Redesigning a nanobody against an anti-sigma factor antagonist

The binder, a nanobody, covers a mostly helical surface of an anti-sigma factor antagonist from Acidobacteriota, where a hydrophobic patch lies beside a pair of arginines.

Target sequence: MPVSLRKQGSVAILELNGKLSLGNSLEEFRAKWSDAVATGARDLVINLTRVPMVDSSGIGSLIRCHSAVTAAGGKVRLVGVGEMVRQSLKVTRLERVFEFYGDEASALASLGASA

Starting nanobody: QVQLVESGGGLVQAGGSLRLSCAVSGRTSDIDLLGWFRQAPGKEREFVATILAILDLPLYADSVKGRFTISRDTAKNMVFLQMNSLKIEDTALYYCAVDTKDSTGNVYRPENYNYWGQGTQVTVSS

This is the structural model for those sequences.
Amino acid sequence: MPVSLRKQGSVAILELNGKLSLGNSLEEFRAKWSDAVATGARDLVINLTRVPMVDSSGIGSLIRCHSAVTAAGGKVRLVGVGEMVRQSLKVTRLERVFEFYGDEASALASLGASA
Amino acid sequence: QVQLVESGGGLVQAGGSLRLSCAVSGRTSDIDLLGWFRQAPGKEREFVATILAILDLPLYADSVKGRFTISRDTAKNMVFLQMNSLKIEDTALYYCAVDTKDSTGNVYRPENYNYWGQGTQVTVSS
């Protein structure tokens, strides 16, 4: 699963392409958000527009990411969550924990970041 | 119906500790969030901490991370807030709050919780 990392000031934008599920996708995701935090990002925008599904391991990975970023004082925003992924978050009630945005611009605005 | 009764508030010096308790009764099987909010004079009700019940996942406001710990005793239907390293800014009326699984609003806003206690006062002095 390709994961691209972009930066806008202190915000890192991770764009995932493919399933977030048991296998190499979890390590690629963890590696990228770990790298973003290690190189100075405080807040994280996770773009899920191209993520068609997330399994229980992928849910665990999102929780670990949220916990790590918020423990460091940052915020997490989810972008472009499709219906199947939204349903996966709904059944675990994580819909109530994450903040959802339709695009990266609105997520960045919620963090006080300039495009 | 859910009923909530807070206890454990009081007067404490800055740097001190308090433990708040919330006894939860009634229909507890549908509870999704068990948390704490606070309200200082002249301010709006503020998120402090909550537990997402299905995952036993604690979540904290930035202002209390590292100092406060939320926990629960499911067998006794109790929710606790351990408050350490208290600051004058922590002075407030502290409310226990719960919300049910048929709600979908986010965990951080008070309007998304449907049952509230009457509050317990915490006063931090210098």

At the outset, the binder's CDR2 loop lies over target residues I63, L94 and V97 and also reaches R93, while CDR1 and CDR3 gather around the target's R93 and R96. Numbering runs sequentially along each chain and follows no antibody scheme. However plausible they look, the structures and binding effects described here are computed predictions, not measurements. Each round mutates the template, meaning the best design so far, and is judged against it.

1. Q: The binder's S103, in CDR3, hydrogen-bonds through its backbone to target R93. What does S103Q do?

A: The variant is far inferior by the score and cannot be placed reliably on the target. Glutamine could make the same backbone bond, so the contacts do not explain its failure in this version of the loop.

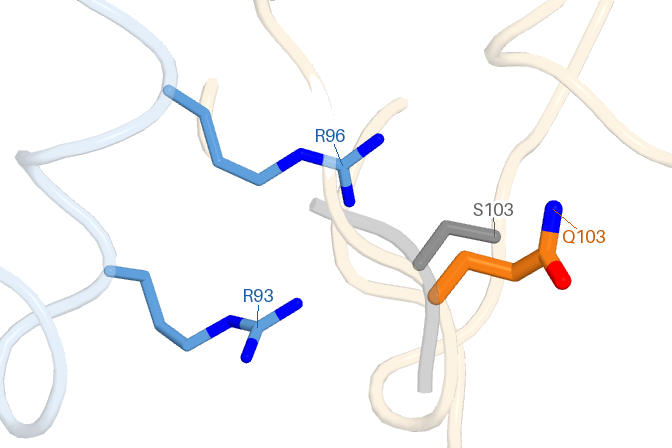
S103Q beside target R93 and R96, with the old side chain in gray, the new one in orange and target residues in blue. Each close-up shows one of several predicted models, with close polar atoms joined by dashes; some don't hold up in repeat predictions, and the text doesn't count them.

2. Q: In CDR2, L59 rests against target V97. How does L59Q fare together with S103D, at the serine whose backbone bonds to target R93?

A: By the score, the pair is far inferior, and no dependable binding mode emerges. A polar glutamine may suit the valine poorly, but the two mutations cannot be judged separately.

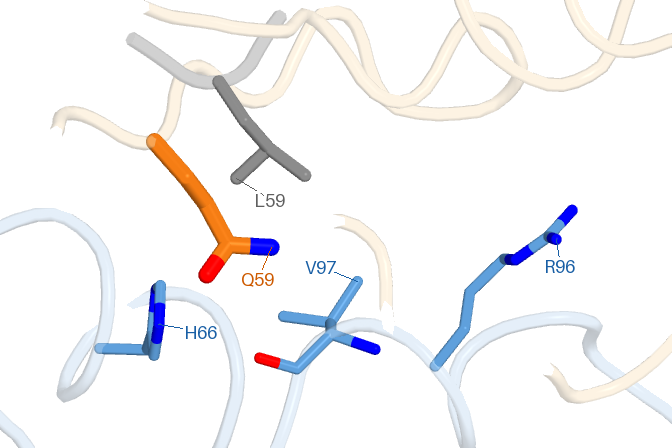
L59Q with target H66, R96 and V97.

3. Q: In CDR3, T104 only grazes target E95 and R96, and N106 just brushes R96. What comes of T104S with N106K?

A: This design is superior by the score and becomes the template. S104 settles against E95, while K106 lies along R96 and hydrogen-bonds to the target backbone at E95 and F98. The binder's Y108 also gains a hydrogen bond to target E99. Lysine's reach plausibly brings its amine to backbone carbonyls, though neither mutation is tested alone.

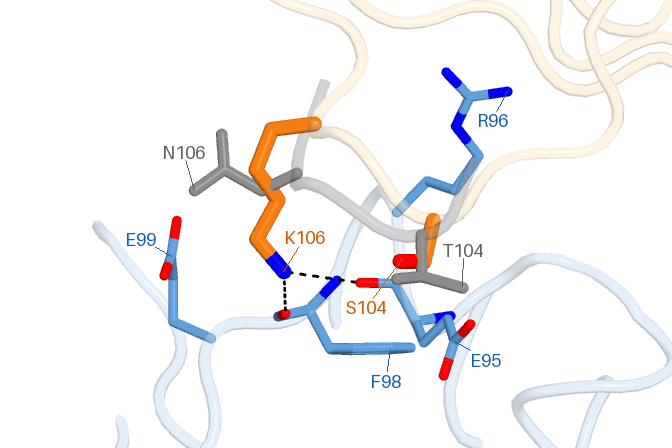
N106K and T104S with target E95, R96, F98 and E99.

4. Q: The binder's D99 forms a salt bridge with target R96, and Y108, also in CDR3, bonds to target E99. What follows from D99I plus Y108T?

A: The result is far inferior by the score, with no trustworthy model of the complex. Isoleucine cannot pair with a charge, and threonine is much shorter than tyrosine, so either mutation could be responsible.

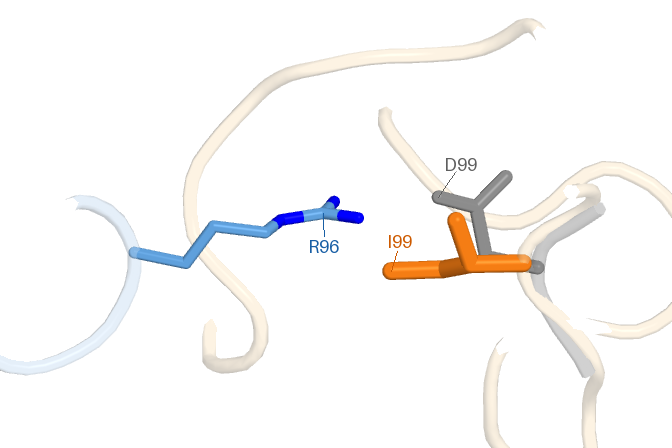
D99I near target R96, with the variant overlaid on the earlier design's pose.

5. Q: L57 in CDR2 touches I63 on a target helix. How does L57T compare?

A: It proves far inferior by the score, and the binder's placement becomes uncertain. The shorter, more polar threonine probably covers the isoleucine less well.

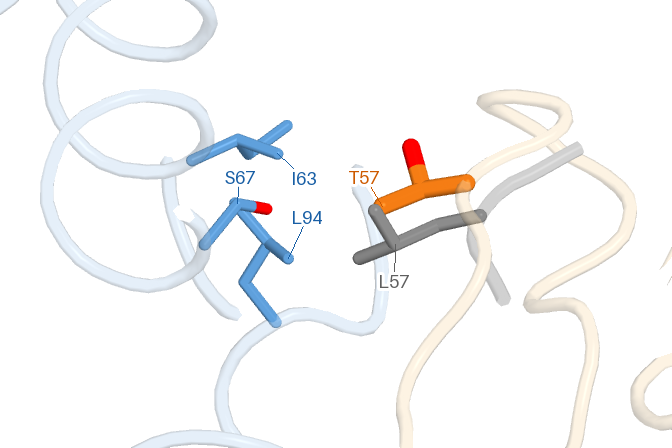
L57T with target I63, S67 and L94.

6. Q: In the template, L33 of CDR1 leans on target R96, and D102 of CDR3 makes a salt bridge with target R93. What is the effect of L33A with D102S?

A: The combination is inferior by the score. A33 scarcely reaches R96, S102 holds R93 by a backbone hydrogen bond in place of the salt bridge, and the binder's S103 loses a hydrogen bond to R96. A looser hold on both arginines is the likely cost, with each mutation's share unknown.

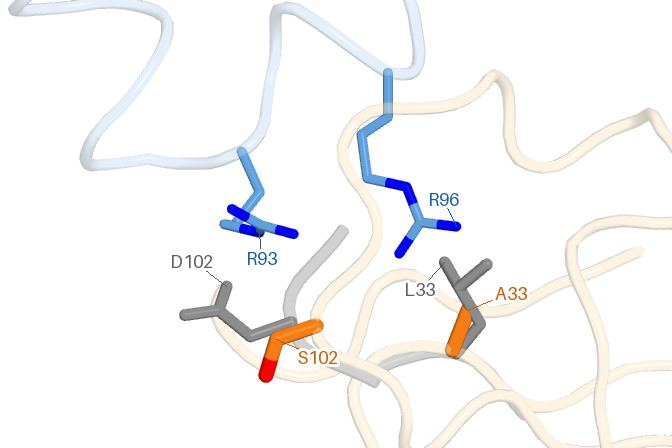
D102S and L33A with target R93 and R96.

7. Q: The binder's L59 meets target V97, while K106 contacts target R96 and the backbone of E95 and F98. What happens with L59T and K106W?

A: Together they are far inferior by the score, leaving no convincing bound arrangement. Less hydrophobic cover on V97, the loss of lysine's amine or the bulk of tryptophan might each contribute.

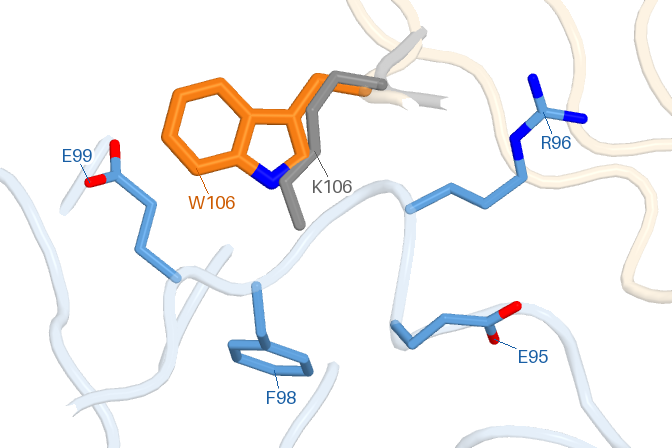
K106W with target E95, R96, F98 and E99.

8. Q: With S104 and K106 in the loop, the binder's S103 hydrogen-bonds to target R96. What does S103Q do in this setting?

A: This time it is superior by the score, and Q103 joins the template. The glutamine lies against R96, and the neighboring S104 gains a hydrogen bond to target E95. Only T104S and N106K distinguish this variant from that of round 1, so they presumably arrange the loop in a way that accommodates glutamine.

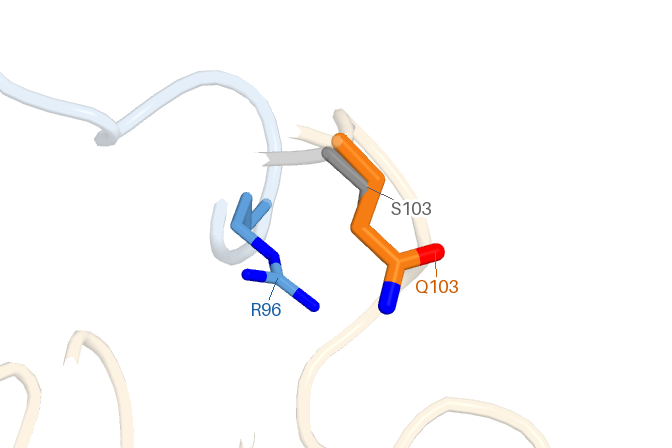
S103Q beside target R96.

9. Q: Q103 now rests on target R96. How does Q103L, similar in size but nonpolar, perform?

A: Leucine is inferior by the score. L103 makes a backbone hydrogen bond to R96, but the bond between binder S104 and target E95 disappears. Glutamine seems to support its neighbor in a way that size alone does not reproduce.

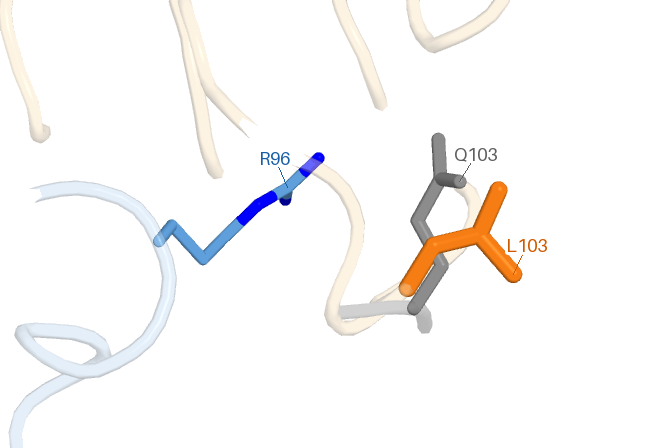
Q103L beside target R96.

10. Q: G105 in CDR3 hydrogen-bonds through its backbone to target R96. What does G105Y bring?

A: It gives a design far inferior by the score, whose position on the target is unresolved. There may be little room for a side chain, or the loop may need a backbone shape that glycine adopts most easily.

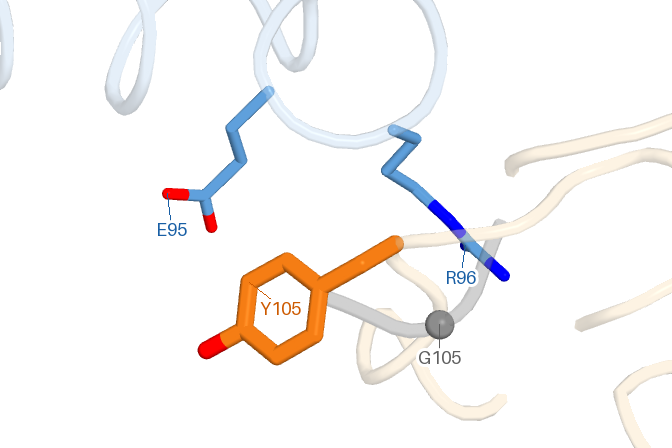
G105Y near target E95 and R96, with the variant overlaid on the earlier design's pose.

11. Q: The binder's K106 lies along target R96 and bonds to the backbone of E95 and F98. What about K106F?

A: By the score, this mutation is inferior. F106 sits against target R96 and E99, and the framework's K65 gains a hydrogen bond to target T70, but the bonds to E95 and F98 are gone. Contact from a nonpolar ring apparently does not make up for them.

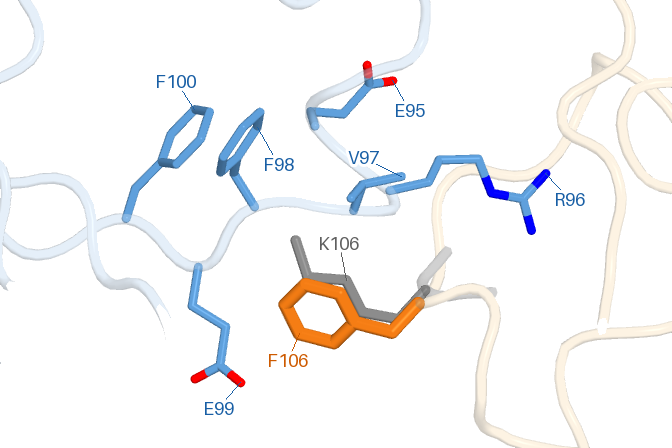
K106F with target E95, R96, V97, F98, E99 and F100.

12. Q: The binder's L57 still contacts target I63. How does L57Y turn out?

A: Tyrosine is superior by the score and is carried forward in the template. Y57 keeps the contact with I63, extends across target H66 and S67, and hydrogen-bonds to H66 and the backbone of S67. A broad ring tipped with a hydroxyl probably suits this partly hydrophobic, partly polar helix face.

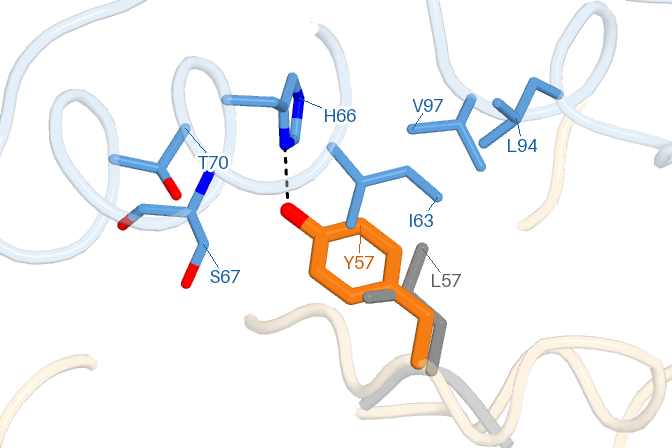
L57Y with target I63, H66, S67, T70, L94 and V97.

13. Q: Nearby in CDR2, L55 sits against target I63 and L94. What does L55E do?

A: The mutant comes out far inferior by the score, and its contacts cannot be read with confidence. Putting a carboxylate against hydrophobic side chains would likely strip it of water without supplying a partner.

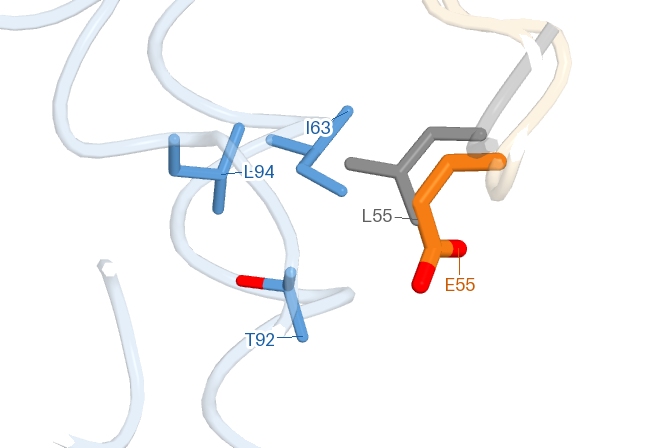
L55E with target I63, T92 and L94.

14. Q: The binder's D102 pairs its charge with target R93. What results from D102Y?

A: The design is inferior by the score. Y102 lies against R93 and bonds to it through the binder's backbone, but the salt bridge is lost. Binder Q103 trades its packing against target R96 for a backbone hydrogen bond, and S104 lets go of target E95. The aspartate may therefore help position the loop as well as supply a charge.

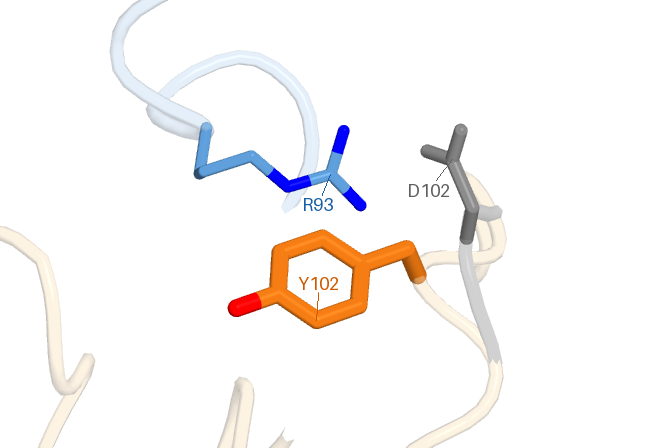
D102Y beside target R93.

15. Q: The binder's Y57 spans target I63, H66 and S67, and the backbone of G105 bonds to target R96. How do Y57L and G105D fare together?

A: They are far inferior by the score. L57 touches only I63, while D105 keeps the backbone bond to R96. Undoing round 12 probably explains part of the drop, and the aspartate may add to it, although its contacts show no obvious fault.

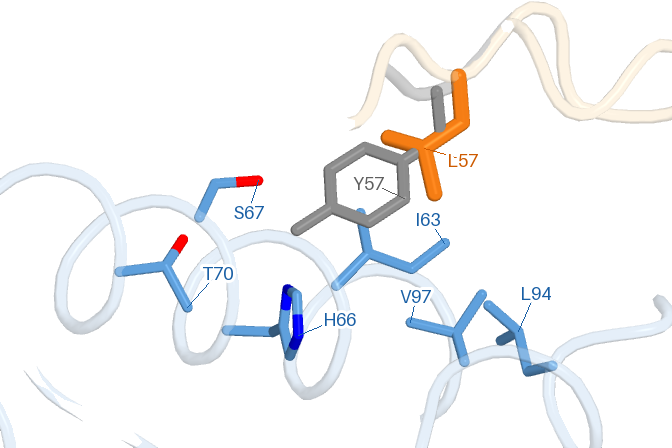
Y57L with target I63, H66, S67, T70, L94 and V97.

16. Q: D32 in CDR1 lies against target R93 and forms salt bridges with both R93 and R96. What is the effect of D32K?

A: Reversing the charge is far inferior by the score, and no credible complex is predicted. Repulsion between the lysine and the arginines is the likely reason.

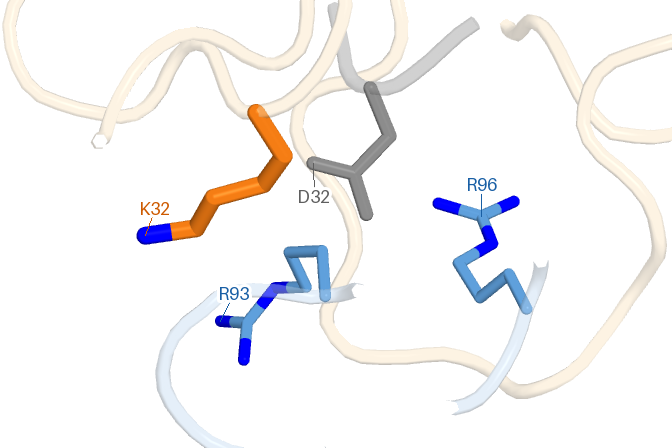
D32K with target R93 and R96.

17. Q: The template retains G105 and its backbone bond to target R96. What happens with G105V?

A: Valine is far inferior by the score, leaving the binding mode in doubt. It is much smaller than tyrosine, which strengthens the inference that this spot needs glycine's tiny size or backbone freedom.

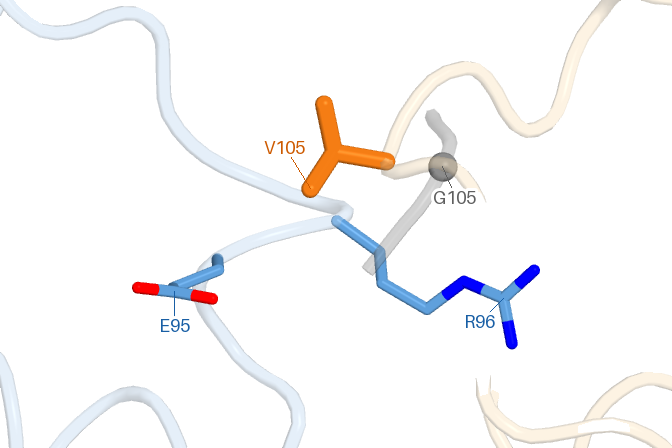
G105V with target E95 and R96.

18. Q: The binder's L33 and G105 both meet target R96, one by side-chain contact and the other by a backbone bond. What comes of L33T with G105Q?

A: The double mutant is far inferior by the score and has no reliable placement. This fits the other replacements of G105, but the loss of leucine could matter too.

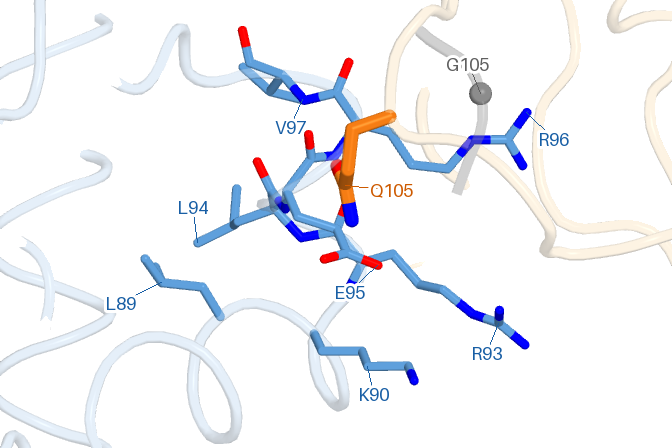
G105Q near target L89, K90, R93, L94, E95, R96 and V97, with the variant overlaid on the earlier design's pose.

The best design overall is the template from round 12, carrying L57Y, S103Q, T104S and N106K. It is far superior to the starting nanobody by the score, and its interface is predicted with confidence.

Final nanobody: QVQLVESGGGLVQAGGSLRLSCAVSGRTSDIDLLGWFRQAPGKEREFVATILAILDYPLYADSVKGRFTISRDTAKNMVFLQMNSLKIEDTALYYCAVDTKDQSGKVYRPENYNYWGQGTQVTVSS

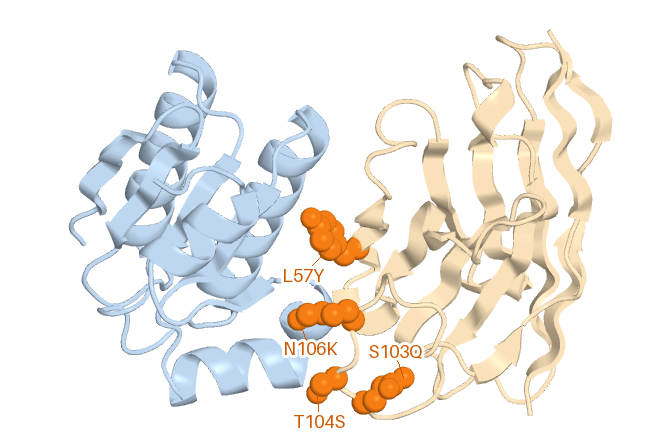
The whole final complex, with the target in pale blue, the binder in pale orange and the side chains that differ from the start as orange spheres.

The predictions favor a binder that surrounds the target's R93 and R96. Aspartates at binder positions 32, 99 and 102 supply opposite charges, while L33, L52, I54 and V107 lie against the arginines. Single mutations support keeping D32 and D102, whereas the evidence for D99 and L33 comes only from paired changes.

In CDR3, they favor glycine at 105 and a lysine at 106 that reaches the target backbone at E95 and F98, along with S104 facing target E95 and Y108 bonding to target E99. Glutamine is preferred at 103, but only in the loop that already holds S104 and K106. In CDR2, they favor leucines at 55 and, less certainly, 59 over the target's I63, L94 and V97, with a tyrosine at 57 extending the interface to target H66 and S67.

For predicted binding, the changes to avoid are a positive charge at binder position 32, an acidic or small polar residue on the hydrophobic patch, an aromatic ring in place of D102 or K106, and a side chain at 105.